Mutating a minibinder against sulfite oxidase

The target is sulfite oxidase from a Chloroflexota bacterium.

Target sequence: MGIYVTKHHHDEAACPAGHPEMGPMLLQHLSDENAAKMGITVKGDAVVGGHDFYMILDAPSLEKVQEFMGPFIQAGSVEIMEADTCSQVVARGDCGPTAKIWTSGVPA

Starting binder sequence: SAKLDDLYADAAFGAFQVLIIMHGSKSRRHARRRFRRLLKEKLFKRRARRMIELLEEQGMGDLARELRRLIEEEDYKGLARLLRRVMREAKARQ

The predicted pose of the binder on its target:
């Protein structure tokens, strides 16, 4: 289990906001019941203006986060960063190295 | 039951992916191309196979046959409707 920070961005022209079918399906996808079936706890989610969607996930592996992010990869870009809680950082006395970022659909 | 919960979750995941393709594509040609790409994904194939097995186990063999047909025909609009129906049937039987 580990903490992951995710960022999803979609172009304004592809924005699902206000679409009557996609809203309910998004909420079902993010629901505690659905996320738990994939081993994921959604610790927080937020939409920032400019079509950016952020989550903090507790998940068993990067691969499981990638799986959970499948719909968002289809809708636009996704970045996934391995992270630590503040408690973990304080306990070890160090913020750690610069995070590796997994990015959807883009060759390195 | 746990099996009906799994069926619901697989159907919901698939329905969401297909709806995104339908509403995010500029043309039917683009939607179909994106849908063909989705059909090739290992995770999609795994979920589809599991859904078919669960549907058969739960006495919904007609829906399993329709799911196979819609995937073979690459009928993404029909698939979206079927997956929404599978969600309703799974919920109703709980």
């Amino acid at each position: 289990m580990g903490i992951y920070v995710t960022k999803h961005h979609h172009d304004e022209a592809a924005c699902p906001a206000g679409h009557p079918e996609m809203g309910p399906m998004l909420l079902q996808h993010l629901s505690d019941e659905n996320a738990a079936k994939m081993g994921i706890t959604v610790k927080g989610d937020a939409v920032v203006g400019g079509h950016d969607f952020y989550m903090i996930l507790d998940a068993p592996s990067l691969e499981k986060v990638q799986e959970f992010m499948g719909p968002f990869i289809q809708a636009g870009s996704v970045e996934i960063m391995e992270a630590d809680t503040c408690s973990q950082v304080v306990a070890r006395g160090d913020c750690g190295p610069t995070a590796k970022i997994w990015t959807s659909g883009v060759p390195a | 039951s746990a099996k009906l919960d799994d069926l619901y979750a697989d159907a919901a995941f698939g329905a969401f992916q297909v709806l995104i393709i339908m509403h995010g594509s500029k043309s039917r040609r683009h939607a179909r191309r994106r849908f063909r790409r989705l059909l090739k994904e290992k995770l999609f194939k795994r979920r589809a196979r599991r859904m078919i097995e669960l549907l058969e186990e739960q006495g919904m063999g007609d829906l399993a046959r329709e799911l196979r047909r819609l995937i073979e025909e690459e009928d993404y609009k029909g698939l979206a409707r079927l997956l929404r129906r599978v969600m309703r049937e799974a919920k109703a039987r709980q």

All structures and binding changes here come from calculations on modelled complexes, not from experiments.

Problem 1. Each step mutates the best binder so far, called the template. In its first helix, Tyr8 rests on the target's Gln28, and Ile20 on Pro71, Gln74 and Ala75. What does Y8L/I20T do?

Solution. Predicted binding is weaker. Leu8 has no lasting contact, and Thr20 trades the target's Pro71 for Met22. Either smaller side chain may cover less surface.

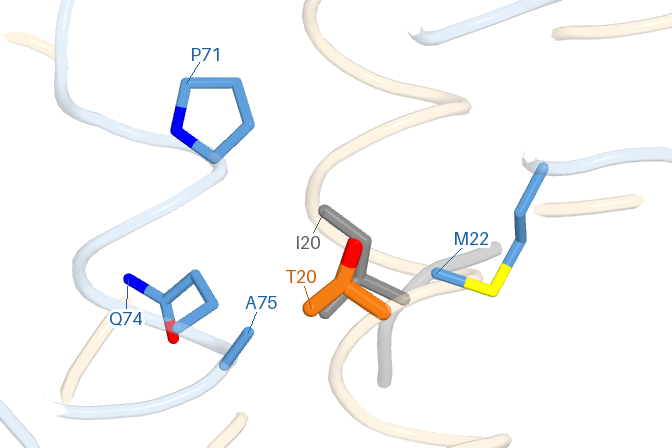
I20T near the target's Met22, Pro71, Gln74 and Ala75, with the old side chain gray, the new orange and target residues blue. Each close-up shows one of several predicted models, with close polar atoms joined by dashes; the text counts only contacts that most of the models share.

Problem 2. Binder Asp6 forms a salt bridge with the target's Lys37, which Ala9 also touches. How does D6L/A9I fare?

Solution. It is disfavored by the calculation. Ile9 keeps Lys37, but Leu6 loses it. Binder Asp5 takes over the bridge, so the contacts leave the loss unexplained.

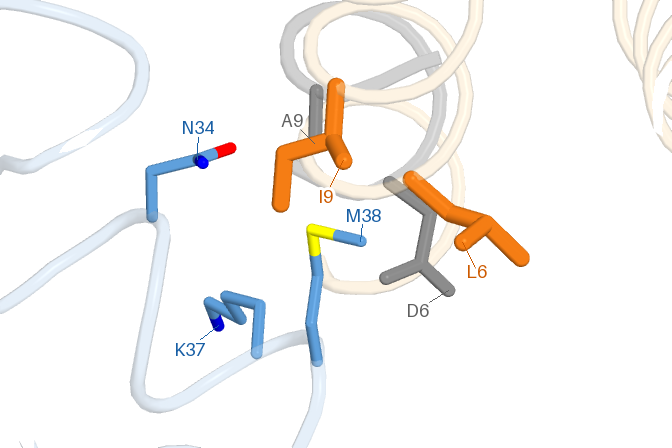
D6L/A9I beside the target's Asn34, Lys37 and Met38.

Problem 3. What if D6S/Y8R replaces the binder residues meeting the target's Lys37 and Gln28?

Solution. Predicted affinity is lower. Ser6 makes no lasting contact, and Arg8 only grazes the target's Glu33. Losing the bridge and the ring together is the likely cost.

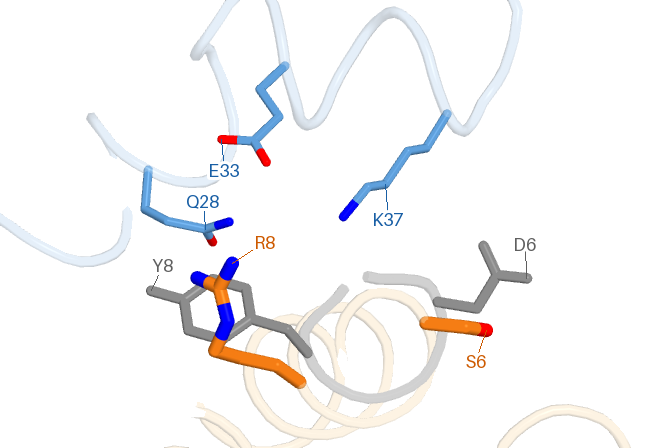
D6S/Y8R with the target's Gln28, Glu33 and Lys37.

Problem 4. Binder Ile20 sits on the target's Pro71, Gln74 and Ala75, while Ile21 brushes Gln74. What follows from I20F/I21Q?

Solution. Predicted binding is essentially unchanged, and the template stays. Phe20 lies against the target's Pro16, Met22, Pro71, Phe72 and Ala75, and Gln21 against Gln74. A ring seems to fit, though contacts lost by binder Tyr8, Glu41 and Met87 may offset it.

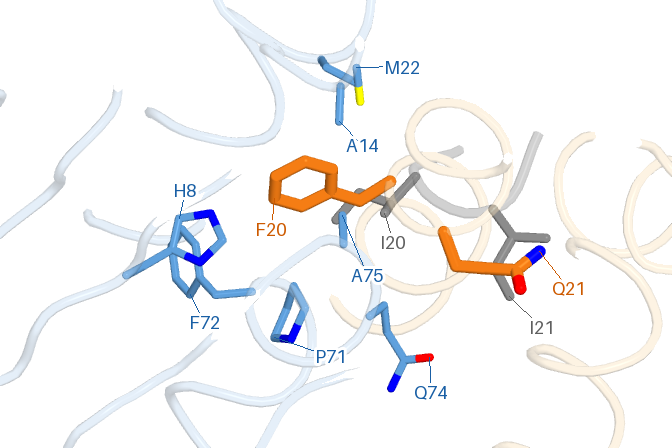
I20F/I21Q among target residues including Met22, Pro71, Phe72, Gln74 and Ala75.

Problem 5. Binder Phe13 contacts the target's His29, Met38 and Pro71, and Asp6 pairs with Lys37. What is the effect of D6V/F13L?

Solution. Predicted affinity is about the same, so neither mutation is kept. Val6 loses the bridge, and Leu13 touches the target's Glu67 and Pro71. Neither original side chain appears essential.

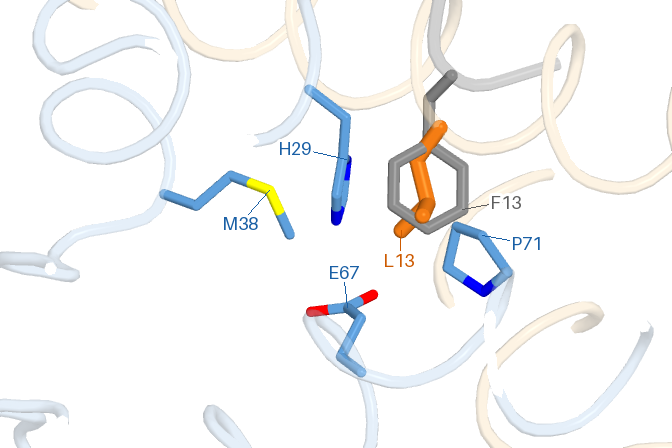
F13L with the target's His29, Met38, Glu67 and Pro71.

Problem 6. Binder Gln17 touches the target's Pro71, and His23 touches His19 and Met22. How does Q17E/H23F compare?

Solution. Predicted binding is improved, and this becomes the template. Glu17 adds the target's Gln74, while Phe23 keeps the histidine's partners. A less polar ring may suit the greasy methionine, but either mutation could be responsible.

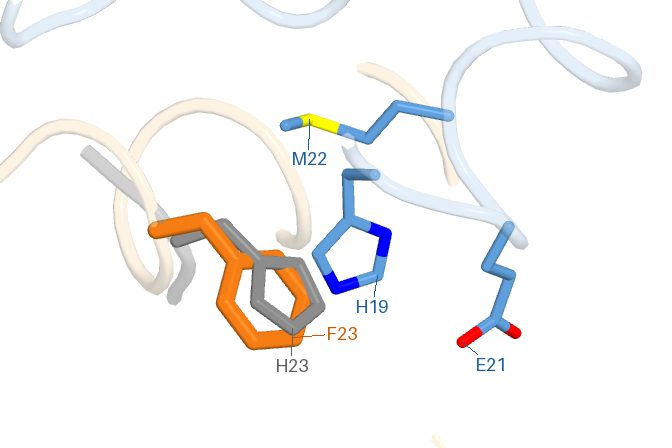
H23F beside the target's His19, Glu21 and Met22.

Problem 7. Binder Ala15 skims the target's Met25, and Phe16 nestles among Met25, Leu26, His29 and Pro71. What does A15E/F16N do?

Solution. Predicted binding is much weaker, and no reliable complex emerges. Charged and polar groups are probably poor partners for this largely hydrophobic patch.

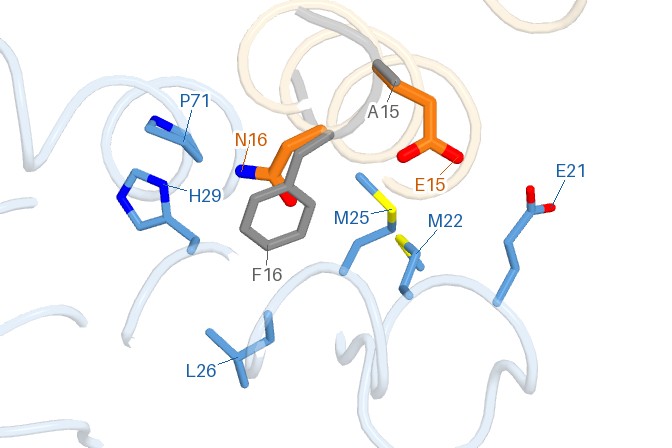
A15E/F16N overlaid on the earlier design's pose, near the target's Met25, Leu26, His29 and Pro71.

Problem 8. Binder Phe16 occupies that same patch, and Leu19 touches the target's Met22. What comes of F16L/L19E?

Solution. Predicted binding is reduced. Leu16 retains the ring's partners but probably fills the space less fully. Glu19 puts a charge against the target's nonpolar Met25, which binder Met87 leaves.

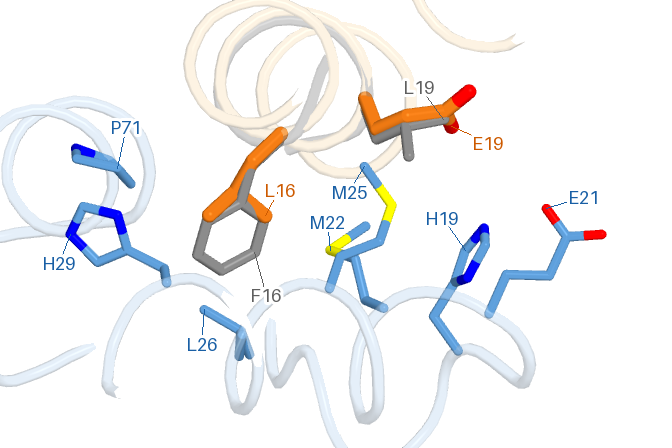
F16L/L19E with target residues including Glu21, Met22, Met25, Leu26 and Pro71.

Problem 9. Binder Ala12 lightly touches the target's Met25 and Gln28, one turn from Phe16 on Met25, Leu26, His29 and Pro71. How does A12W/F16W fare?

Solution. The calculation strongly disfavors it and cannot place the binder with confidence. Neighboring tryptophans may be too bulky to let the helix settle.

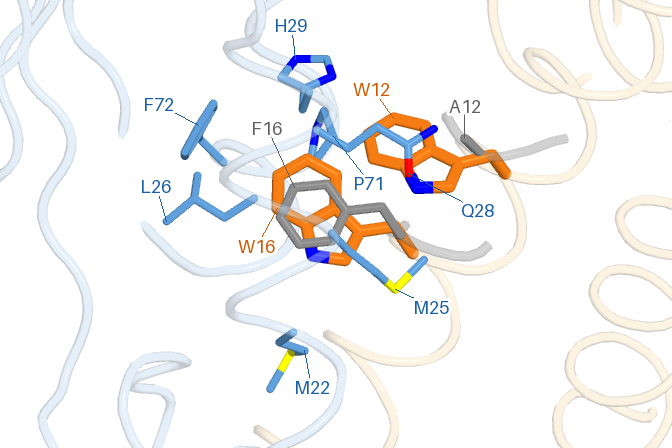
A12W/F16W near target residues including Met25, Leu26, Gln28, His29 and Pro71.

Problem 10. Binder Ala12 grazes the target's Met25 and Gln28, while Phe13 meets His29, Met38 and Pro71. What about A12T/F13A?

Solution. Predicted binding is much stronger, making this the template. Thr12 sits against the target's His29 and Asn34, and Ala13 only brushes His29 and Pro71. Binder Tyr8 gains a hydrogen bond to Gln28, and Asp5 replaces Asp6 in the Lys37 bridge. Removing the ring may let the helix reseat, though the mutations' shares are unknown.

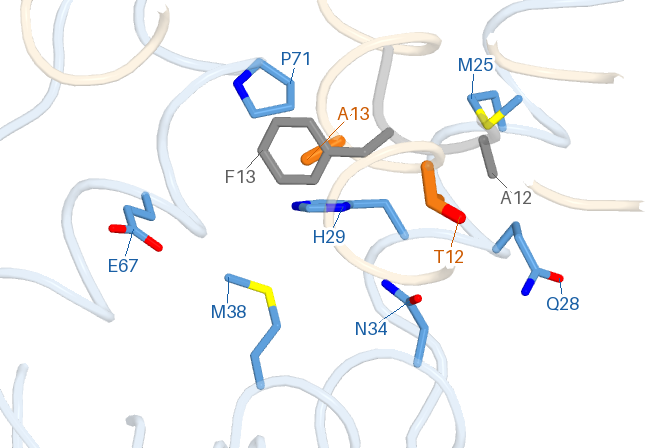
A12T/F13A among target residues including His29, Asn34, Met38 and Pro71.

Problem 11. Binder Phe23 lies on the target's His19, Glu21 and Met22, and the terminal Gln94 just reaches Lys37. What does F23Y/Q94A do?

Solution. Predicted affinity hardly moves, and the template stands. Ala94 has no lasting contact. Tyr23 keeps the packing and hydrogen bonds to the target's Glu21, a bond that may merely replace bonds to water.

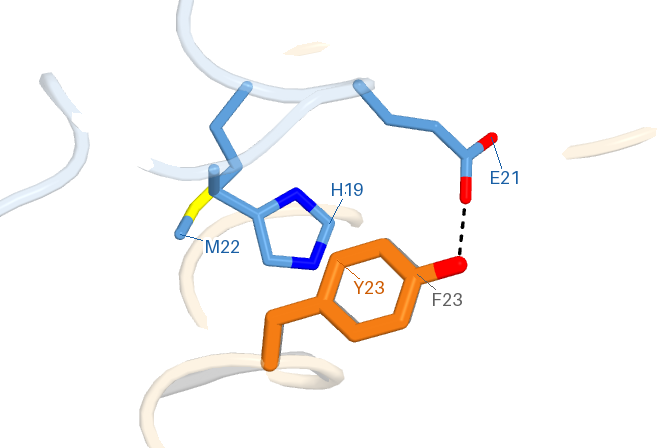
F23Y with the target's His19, Glu21 and Met22.

Problem 12. Binder Tyr8 hydrogen bonds to the target's Gln28 and leans on Lys37, while Thr12 meets His29 and Asn34. What follows from Y8G/T12F?

Solution. Predicted affinity is far lower. Gly8 loses its contacts, Phe12 lies on the target's Met25, Gln28 and His29, and binder Asp5 loses its bridge. Glycine may loosen the helix while the new ring displaces it.

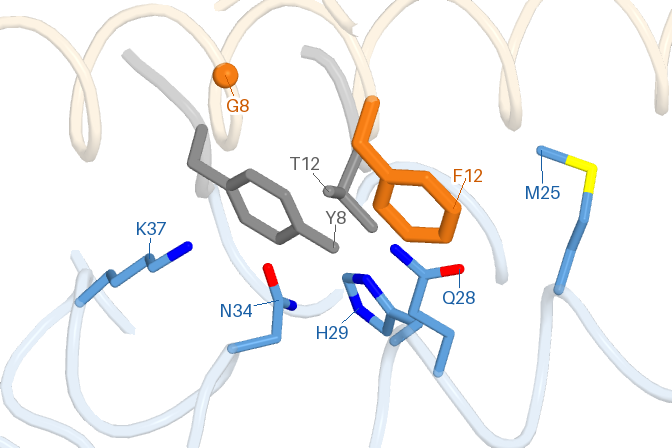
Y8G/T12F beside the target's Met25, Gln28, His29, Asn34 and Lys37.

Problem 13. Binder Phe16 covers the target's Met25, Leu26, His29 and Pro71, and Phe23 covers His19, Glu21 and Met22. How does F16L/F23N compare?

Solution. Predicted binding is sharply reduced. Leu16 keeps the same partners, while Asn23 hydrogen bonds to the target's His19 but leaves Glu21. That bond probably cannot repay the loss of both rings.

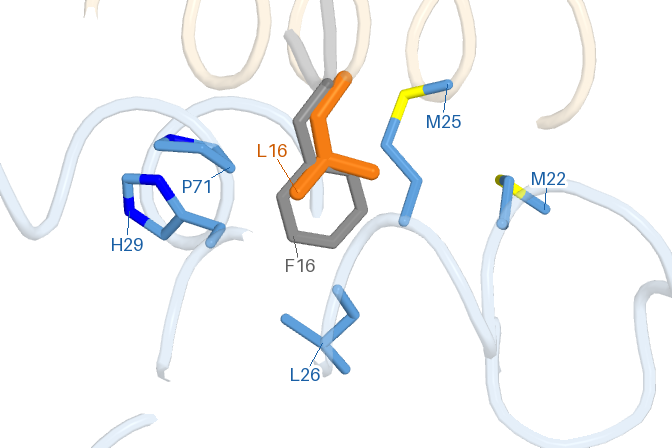
F16L among the target's Met22, Met25, Leu26, His29 and Pro71.

Problem 14. Binder Ala15 skims the target's Met25, and Leu43, in the third helix, touches Gln66. What is the effect of A15Y/L43F?

Solution. Predicted binding is weaker. Tyr15 rests on the target's Met25 and Phe43 adds Glu67, but binder Asp5 loses its bridge and Thr12 leaves the target's Asn34. The added bulk may shift the binder.

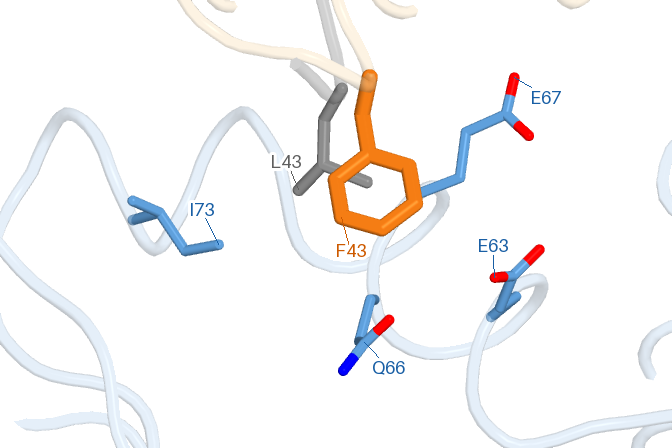
L43F near the target's Glu63, Gln66, Glu67 and Ile73.

Problem 15. Binder Phe16 sits among the target's Met25, Leu26, His29 and Pro71, whereas Arg33, in the second helix, has no lasting target contact. What does F16W/R33N do?

Solution. It is heavily disfavored by the calculation. Trp16 keeps those partners and adds the target's Phe72, while Asn33 stays off the interface. Tryptophan is probably too large here, although asparagine could also weaken the binder's second helix.

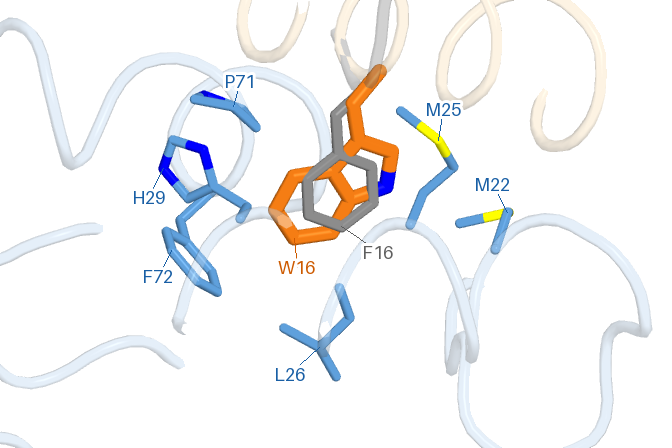
F16W with the target's Met22, Met25, Leu26, His29, Pro71 and Phe72.

Problem 16. Binder Asp5 bridges to the target's Lys37, and Leu19 touches Met25. What comes of D5Q/L19W?

Solution. Predicted affinity falls steeply, with no dependable binding arrangement. Glutamine cannot form the salt bridge and tryptophan may crowd the target's methionines, but either explanation is tentative.

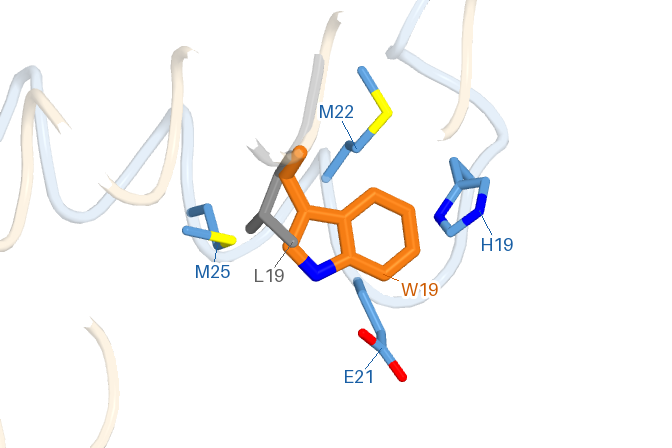
L19W beside the target's His19, Glu21, Met22 and Met25.

Problem 17. Binder Tyr8 engages the target's Gln28 and Lys37, and Ile21 brushes Gln74. How does Y8Q/I21Y fare?

Solution. Predicted binding is far weaker. Gln8 keeps the target's Lys37 but loses the Gln28 hydrogen bond, while Tyr21 gains one to Gln74. Every replacement of Tyr8 accompanies a loss, suggesting it matters, though none is tested alone.

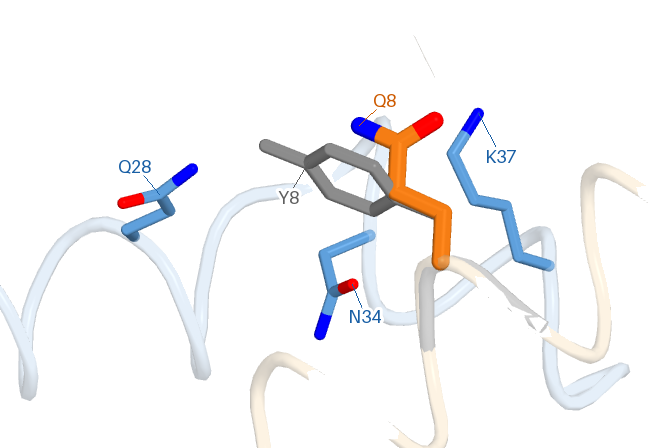
Y8Q near the target's Gln28, Asn34 and Lys37.

The best design comes from step 10 and carries A12T/F13A/Q17E/H23F. Its modelled interface is confident, and its predicted binding is much stronger than that of the starting binder.

Final sequence: SAKLDDLYADATAGAFEVLIIMFGSKSRRHARRRFRRLLKEKLFKRRARRMIELLEEQGMGDLARELRRLIEEEDYKGLARLLRRVMREAKARQ

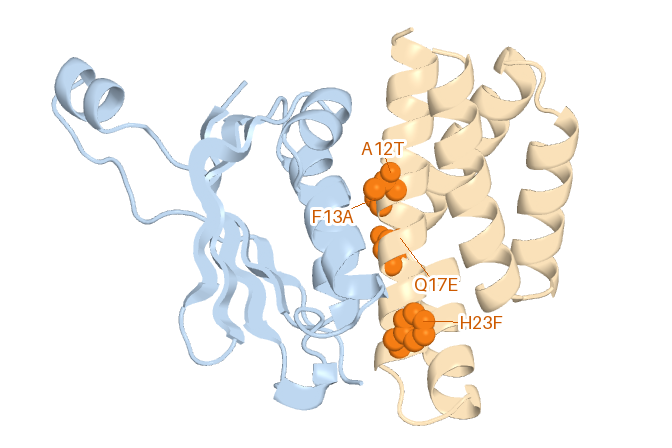
The final complex, with the target pale blue, the binder pale orange and side chains that differ from the start as orange spheres.

The predictions favor a first helix that lays well-sized hydrophobic side chains along the target, though all the evidence comes from paired mutations. Binder Phe16 appears central, against the target's Met25, Leu26, His29 and Pro71. Around it, they favor leucine at 19 on Met25, isoleucine or phenylalanine at 20 near Pro71 and Ala75, and phenylalanine or tyrosine at 23 over His19 and Met22.

At the helix's other end, the calculation prefers small Thr12 and Ala13 together, Tyr8 bonded to the target's Gln28, and Asp5 paired with Lys37. Binder Glu17 accompanies a predicted gain. Binder Arg34 and Glu41 bond to the target's Gln74, and Arg46 and Arg50 pair with Glu67, but these positions go untested.

The predictions argue against replacing binder Tyr8 or Phe16, placing large rings at 12, putting glutamate or large rings at 15 or 19, and shrinking 23 to asparagine. Extra contacts alone do not assure stronger predicted binding.